# Fitting a minibinder to a greasy patch with a polar rim

How do you cover a hydrophobic patch when charged side chains and exposed backbone surround it? Nonpolar groups need a close fit, while polar groups need new partners for any water they lose. That is the problem on our target, a transthyretin/hydroxyisourate hydrolase domain-containing protein from flowering plants (Mesangiospermae).

Target sequence: MESGFDEKDFLACCGSTKFAQEMALAAPFASLEQAVAAATDIWFNKVDVSAWLQAFSAHPQIGDSAPSSQSHHQTTSAHFDYNVSFEHPESDVIANDVITHRWSKGEQSTALATATSSSLQELSEWNARYRQKFGFIFIICASGRSTDGILAELKNRYSNRPIVEFEIAAQEQMKVTELRLKKLFTGKAKVSSTSDQYPAVFAKKVEEDRVSIIGGHLTANSENTAGRTSEVRTRTRPPITTHVLDVSRGSPAAGIEVCLEKWEGTQPRPSFGVTYTSGWKILGSSTTDNDGRSGQLLSIVDAVDPGIYRISFNTGKYCPSGFFPYASIVFEIRESQKREHFHVPLLLSPFSFSTYRGS

The starting minibinder, 85 residues long: MLEAYRVVDEVLDKMEEEGIDVLKVQAYQILDVILRGMRRNAGQAIVIEVEVKDRDGNTIIIIVVLDSRGRVVDIQIVVLPRRRR

Predicted complex (target, then binder):
Amino acid sequence: MESGFDEKDFLACCGSTKFAQEMALAAPFASLEQAVAAATDIWFNKVDVSAWLQAFSAHPQIGDSAPSSQSHHQTTSAHFDYNVSFEHPESDVIANDVITHRWSKGEQSTALATATSSSLQELSEWNARYRQKFGFIFIICASGRSTDGILAELKNRYSNRPIVEFEIAAQEQMKVTELRLKKLFTGKAKVSSTSDQYPAVFAKKVEEDRVSIIGGHLTANSENTAGRTSEVRTRTRPPITTHVLDVSRGSPAAGIEVCLEKWEGTQPRPSFGVTYTSGWKILGSSTTDNDGRSGQLLSIVDAVDPGIYRISFNTGKYCPSGFFPYASIVFEIRESQKREHFHVPLLLSPFSFSTYRGS
Amino acid sequence: MLEAYRVVDEVLDKMEEEGIDVLKVQAYQILDVILRGMRRNAGQAIVIEVEVKDRDGNTIIIIVVLDSRGRVVDIQIVVLPRRRR
Repeated sequence: MESGFDEKDFLACCGSTKFAQEMALAAPFASLEQAVAAATDIWFNKVDVSAWLQAFSAHPQIGDSAPSSQSHHQTTSAHFDYNVSFEHPESDVIANDVITHRWSKGEQSTALATATSSSLQELSEWNARYRQKFGFIFIICASGRSTDGILAELKNRYSNRPIVEFEIAAQEQMKVTELRLKKLFTGKAKVSSTSDQYPAVFAKKVEEDRVSIIGGHLTANSENTAGRTSEVRTRTRPPITTHVLDVSRGSPAAGIEVCLEKWEGTQPRPSFGVTYTSGWKILGSSTTDNDGRSGQLLSIVDAVDPGIYRISFNTGKYCPSGFFPYASIVFEIRESQKREHFHVPLLLSPFSFSTYRGS
Repeated sequence: MLEAYRVVDEVLDKMEEEGIDVLKVQAYQILDVILRGMRRNAGQAIVIEVEVKDRDGNTIIIIVVLDSRGRVVDIQIVVLPRRRR
């Protein structure tokens, strides 16, 4: 019964559109085990940070569904019951939202049952502190945890280094995703408000080796490129850019003349140690702006011509008392790299400079 | 993803050594750039430039040099203070 799940089904399991798309592309699955393995690989190896943040933002905060909370969201008359009060005709969209809400409520059922008004108030205060510190909401697989247990874990995790906490949040998200995939595959018509939550499911400890869970740096496809397919279709930058920083002032270096050349001499490459009176052709020139960035040195194209390039900076005009009358950097773009972006900046001090290939 | 986390953790350590309050920067923004750079150039020695703003409006430029196995060879940090009125 693994065939027939679509992107909407996977989106209900994890609130990331990219995750859901990748799962739909990998479907159909022969078993729940196969689906969970694919989900783990996609989540940790193929999607990116924006996908993780999207998934985190799709959750309600822990405690928002408390019994005394105004989850009805109406200020007037109607006894608001999600099972009764729906007036929307688009059942698929509403059913997905209702299913996601019901699953979240069931996942927090032990916490809701153990909540007090004082514990909910403290949890609300700590959720706000957590979000302020880390920039995303507190994510924990809440199934089987009491309110006091969740609060204790939040307080304990609050002291984590930010990058460690981000990793833990991603791990907790995957636990939620796995639970929801199980619900999807077991053929339950819906997550009941009476809670078919399995008490033992949440007994798992968060003791996974973070090193082993986070694999290679892969994105949306079998080539494992992080969002590159969309970037290729949305190019908005020239293929070669630069940035000049005045390290001694701690500021951008404005007003530096920049010139980009390409080798088009009779031999394939300029020879080391040879002075050429011709062969270097100017492709463009610009002066750095108030942010130290050059204007367009080369047209925005999908593929840059492979070859040998030279970028030069009029450092002597900028810093006449410095060591460098000008600085030039010669670099090569190979055929296999013609669709890449090449950022060749200059970190300038009066008596030293650095450059590197950025992207 | 696992190697990118280690790289970011080393970046944060370096920032602290340079006297930067890492709590004023969103670590996942650094991770985003590091992860994309490592994925685009898997198996190659690379240099990744990360530009982020802290909550005080300062621009922090982080240059990360990685070997072909994704290990940190060097980290350079340049802080560009917010302009004064």

All structures and binding effects here are computed predictions, not measurements. Each mutant is compared with the parent, meaning the best design so far, and every mutation is in the binder.

## 1. V47->A

The binder's V47, on strand 1, rests against the target's Y356. Would V47->A disrupt binding?

Result: Yes, binding is predicted to weaken. The mutant has no reliably placed complex, so the cause is uncertain, though alanine may be too short to reach the aromatic ring.

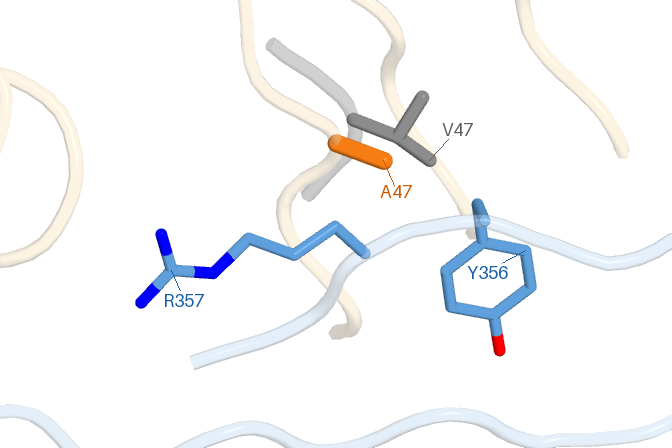
V47->A near target Y356 and R357, with the old side chain gray, the new one orange and target residues blue. Each close-up shows one of several predicted models, with close polar atoms joined by dashes; the text follows the consensus of the predictions, so the two can differ.

## 2. D9->R

D9, on helix 1, forms a salt bridge with target R161 and touches I163. Would D9->R make a stronger or a weaker candidate?

Result: Neither; the prediction is about the same. Arginine pairs with target E167 instead, and the binder moves, bringing its L23 against target P162. One salt bridge plausibly replaces the other. D9 stays.

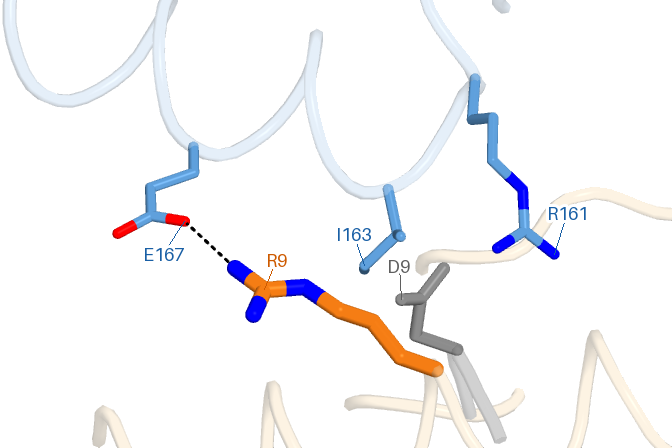
D9->R with target R161, I163 and E167.

## 3. R36->Y

R36, on helix 2, has no consistent contact with the target. What happens to binding with R36->Y?

Result: Predicted binding gets weaker. No dependable binding arrangement emerges, and the contacts do not explain the loss.

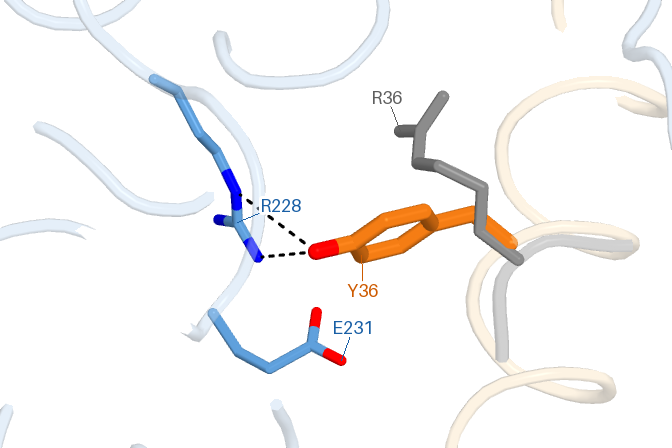
R36->Y with target R228 and E231.

## 4. L31->W

L31, on helix 2, nestles among the target's hydrophobic V49, I163 and F166. Is L31->W worth making?

Result: Probably not; binding is predicted to fall. The binder's placement becomes uncertain. Tryptophan's rigid double ring may be too large for a space that accommodates leucine.

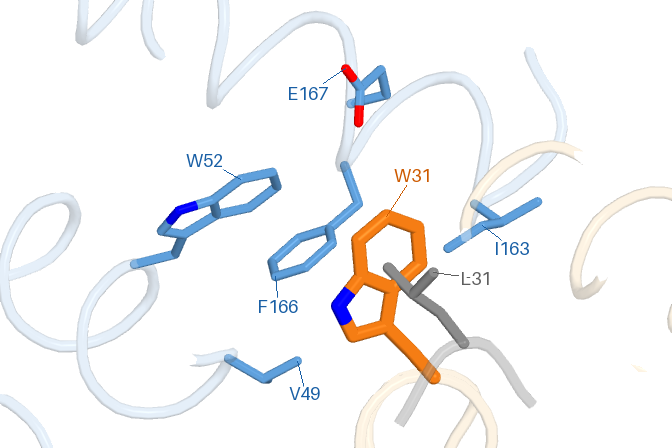
L31->W with target V49, W52, I163 and F166.

## 5. L35->Y

L35 lies a turn further along helix 2, without a steady target partner. Is L35->Y an improvement over the parent?

Result: No, it is a predicted step backward. With no trustworthy complex to inspect, the reason remains open.

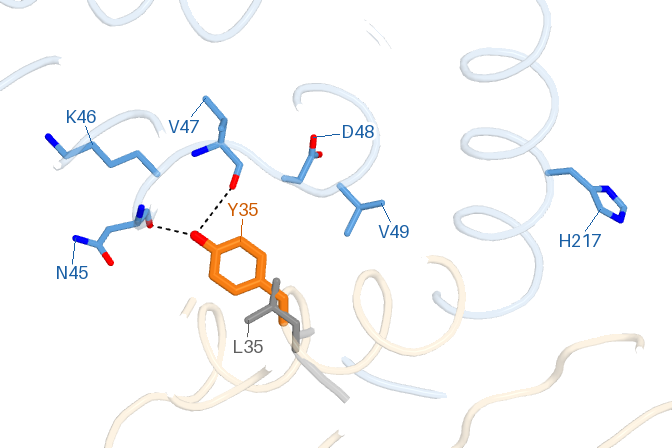
L35->Y beside the target's N45 to V49 stretch.

## 6. Y5->L

Y5, on helix 1, lies against target W52, I163 and E167. Would we expect Y5->L to bind less well than the parent?

Result: No, much better binding is expected, and this mutant becomes the parent. Leucine keeps the same neighbors while the binder resettles. Binder M1 gains a backbone hydrogen bond with target F44 and packing against D48 and V49, although binder Y28 leaves target L53. The smaller, nonpolar side chain probably lets this end of the helix seat better.

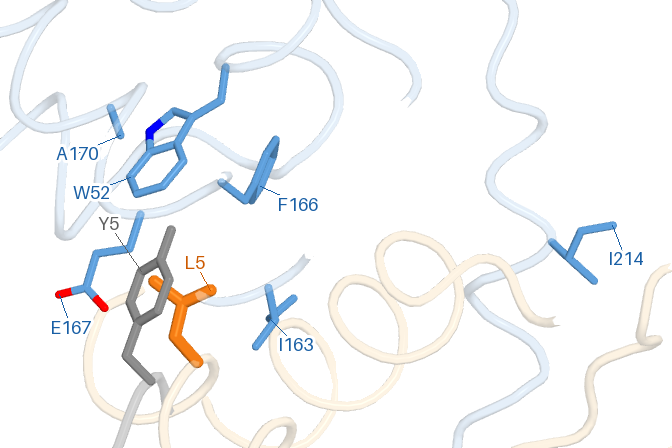
Y5->L with target W52, I163 and E167.

## 7. D9->Y

In the new parent, D9 still pairs with target R161. Would D9->Y disrupt binding?

Result: No, predicted binding looks undisturbed. Tyrosine covers target I163 and V164 and hydrogen-bonds to E167. As the binder adjusts, its A27 meets target I163, while its L23 and Y28 lose target P162 and F136, respectively. As with arginine, new contacts seem to offset lost ones. The parent keeps D9.

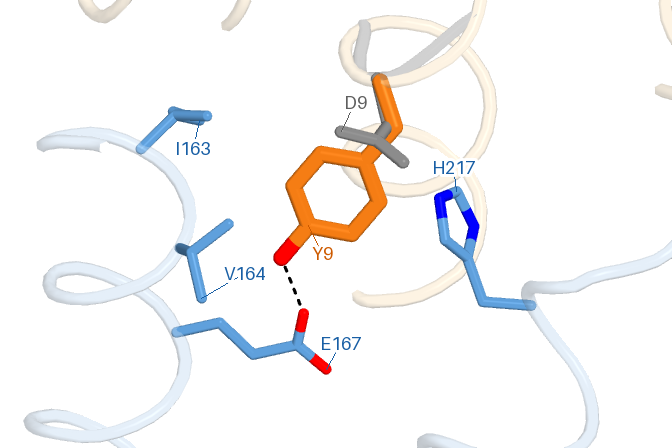
D9->Y with target I163, V164 and E167, the parent overlaid on the mutant's pose.

## 8. D32->I

D32, on helix 2, leans on the target's nonpolar V49. Would D32->I make a stronger or a weaker candidate?

Result: Far weaker, by prediction. Isoleucine still touches V49, but the binder moves. Its M1 loses packing with target F44, its L23 leaves target P162, and its R39 loses a hydrogen bond to the target's K46 backbone. The branched side chain may disturb the seating of the wider interface.

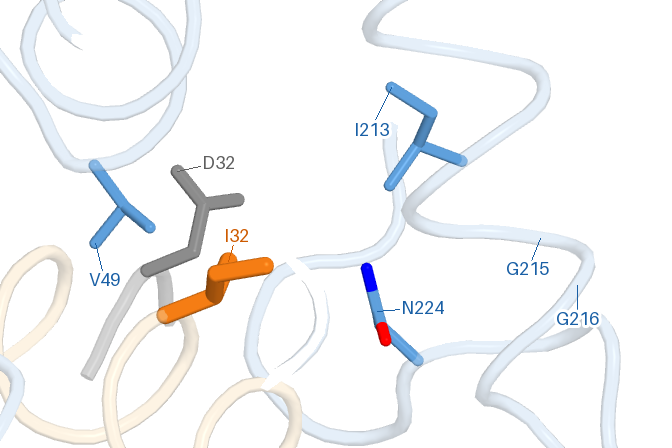
D32->I with target V49, I213 and N224.

## 9. Y28->V

Y28, on helix 2, sits among target F134, F136 and F166 and hydrogen-bonds to the F134 backbone. What happens if we go with Y28->V?

Result: Modelled binding gets much weaker. Valine only grazes target V49, and the binder adopts a different orientation. Tyrosine likely suits this spot because its ring reaches the aromatic cluster and its hydroxyl can bond to backbone. Valine offers neither feature.

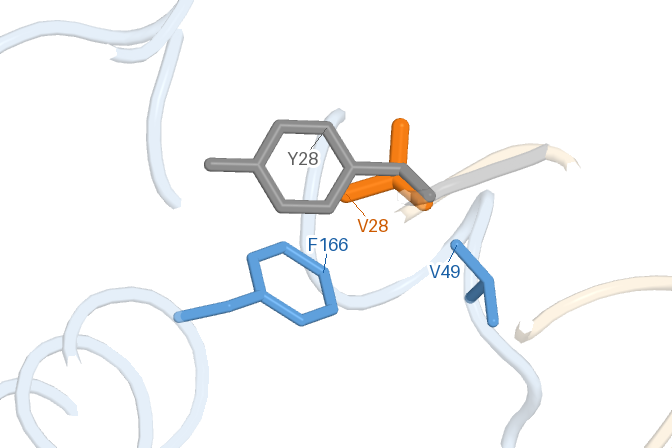
Y28->V with target V49 and F166, the parent overlaid on the mutant's pose.

## 10. M1->G

M1, at the binder's tip, shares a backbone hydrogen bond with target F44 and contacts F44, D48, V49 and W52. Is M1->G worth making?

Result: Probably not; binding is predicted to fall sharply, and the binder can no longer be placed with confidence. Glycine could still form the backbone bond, so lost side-chain packing and added flexibility are the likely costs.

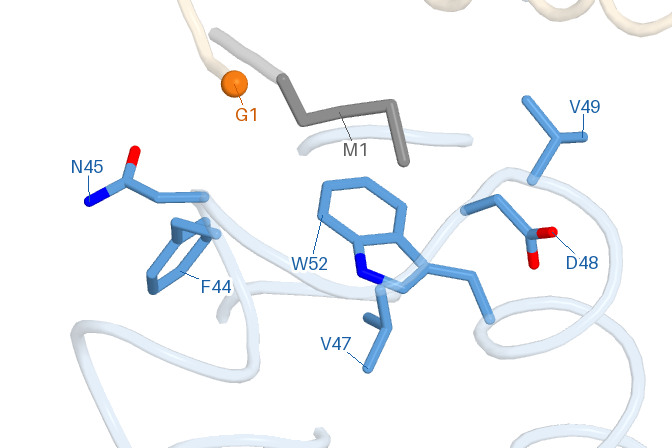
M1->G laid onto the parent's pose, with target F44, D48, V49 and W52.

## 11. L2->V

L2, at the start of helix 1, touches target F44 and E167. Is L2->V an improvement over the parent?

Result: No, computed binding drops. Valine just brushes E167. Binder M1 loses packing with target F44 and V49, and binder L5 leaves target W52. Binder A27 and Y28 pick up target I163 and L53, respectively, apparently without compensating. Leucine's extra reach may hold this end in place.

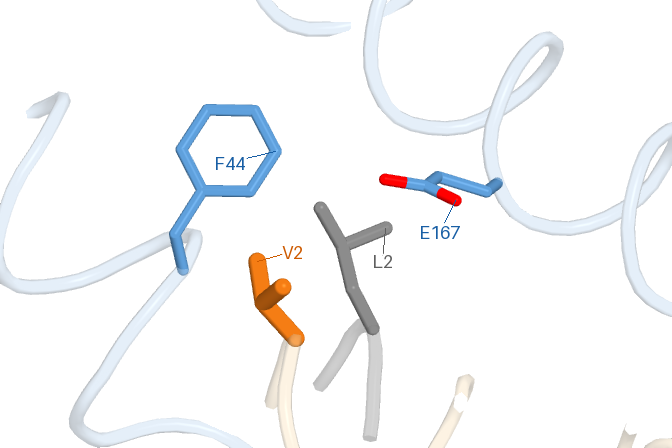
L2->V with target F44 and E167.

## 12. I48->L

I48, on strand 1, makes no lasting target contact. Would we anticipate weaker binding from I48->L?

Result: No, comparable binding is predicted. The binder moves, but leucine finds no partner either, which fits a conservative swap outside the main interface. I48 stays.

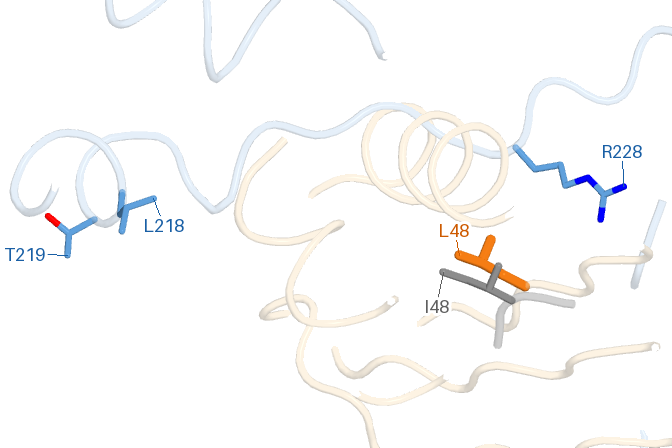
I48->L with target L218, T219 and R228.

## 13. R39->Y

R39, on helix 2, hydrogen-bonds to the backbone of target N45, K46 and V47 and lies against K46. Would R39->Y disrupt binding?

Result: Yes, predicted binding suffers badly. In the repositioned complex, tyrosine touches target N45 and K46 and bonds to N45 and V47, but the K46 hydrogen bond is gone. Arginine's flexible, positively charged side chain probably suits backbone carbonyls better, though the contacts only partly explain so large a drop.

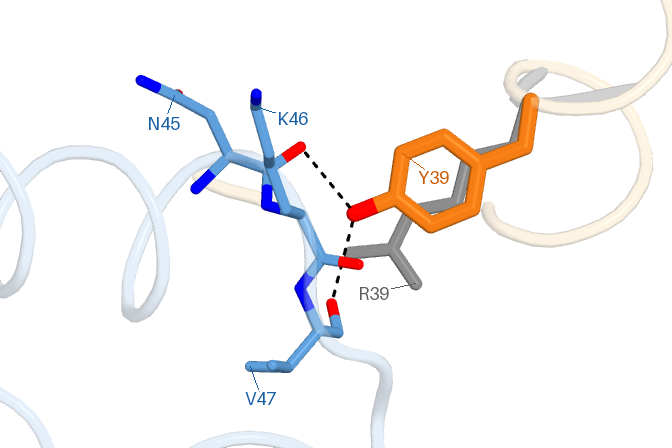
R39->Y with target N45, K46 and V47, the parent overlaid on the mutant's pose.

## 14. Q26->N

Q26 sits in the loop before helix 2, with no regular target partner. Would Q26->N make a stronger or a weaker candidate?

Result: Stronger, the prediction suggests, and it becomes the parent. Asparagine makes no steady contact either. The binder resettles, its R83 forming a salt bridge with target D291 while its M1 loses packing with target F44. An effect on loop shape is possible, but the contacts give no clear cause.

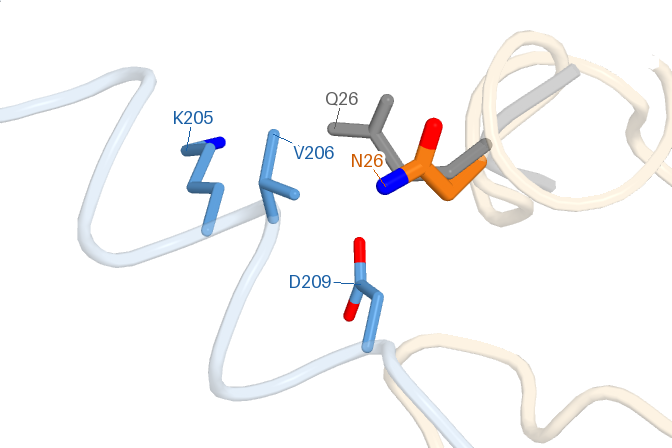
Q26->N with target K205, V206 and D209.

## 15. L12->A

L12, on helix 1, presses against target R161 and I163. What happens to binding with L12->A?

Result: It is predicted to improve, and the mutation is carried forward. Alanine touches only R161, while binder D9 now settles against target I163. Removing bulk may let the helix lie more comfortably on this surface.

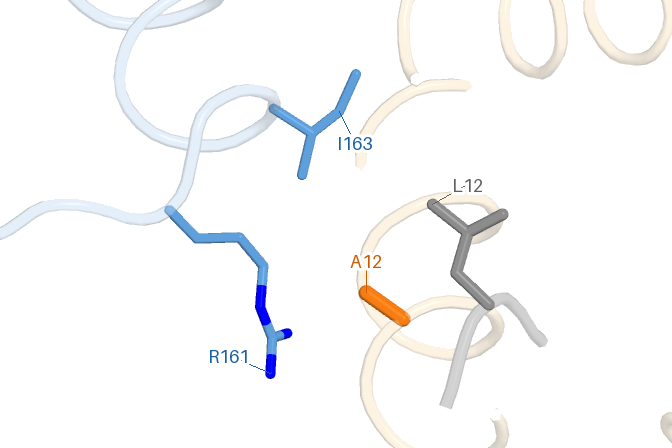
L12->A with target R161 and I163.

## 16. R40->S

R40, on helix 2, does not consistently engage the target. Is R40->S worth making?

Result: Not for binding; little change is expected. The binder's position adjusts, and serine also lacks a steady partner, suggesting that this side chain contributes little. R40 stays.

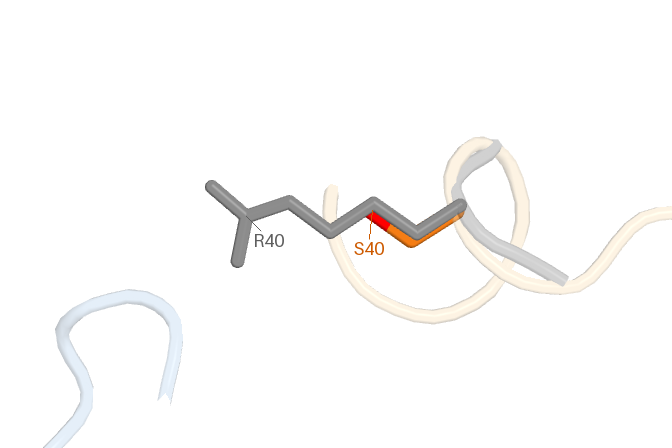
R40->S, the parent overlaid on the mutant's pose, with no target residue near enough to draw.

## What this target wants from a binder

The best design is Y5->L + Q26->N + L12->A, predicted to bind far better than the start, with a confidently modelled interface.

Its sequence: MLEALRVVDEVADKMEEEGIDVLKVNAYQILDVILRGMRRNAGQAIVIEVEVKDRDGNTIIIIVVLDSRGRVVDIQIVVLPRRRR

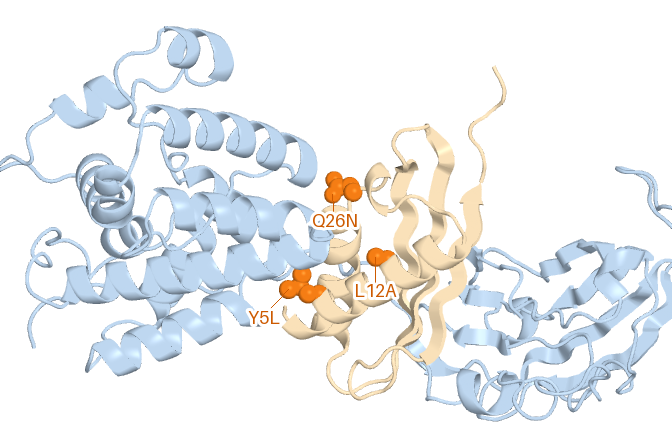
The final complex, with the target pale blue, the binder pale orange and side chains changed from the start as orange spheres.

The predictions favor a binder whose helices cover the target's F44, V49, W52, I163 and F166 with nonpolar side chains of fitting size. That means the reach of binder M1 and L2, leucine rather than the aromatics tried at positions 5 and 31, and a small alanine at 12. A ring is favored at binder position 28, where tyrosine meets the target's phenylalanine cluster and its backbone.

At the rim, the predictions favor binder R39 against the target's N45 and V47 backbone, aspartate over isoleucine at binder position 32, and asparagine in the loop at 26. Binder D9, D13 and E16 pair with target R161, although position 9 tolerates replacements that engage target E167 instead.

They disfavor shortening binder M1, L2 or Y28 and putting tyrosine at 39. In the starting design, they also disfavor tyrosine at 35 or 36 and alanine at 47. Extra bulk or greasiness alone brings no predicted gain here: each side chain has to fit while leaving the binder's other contacts well seated.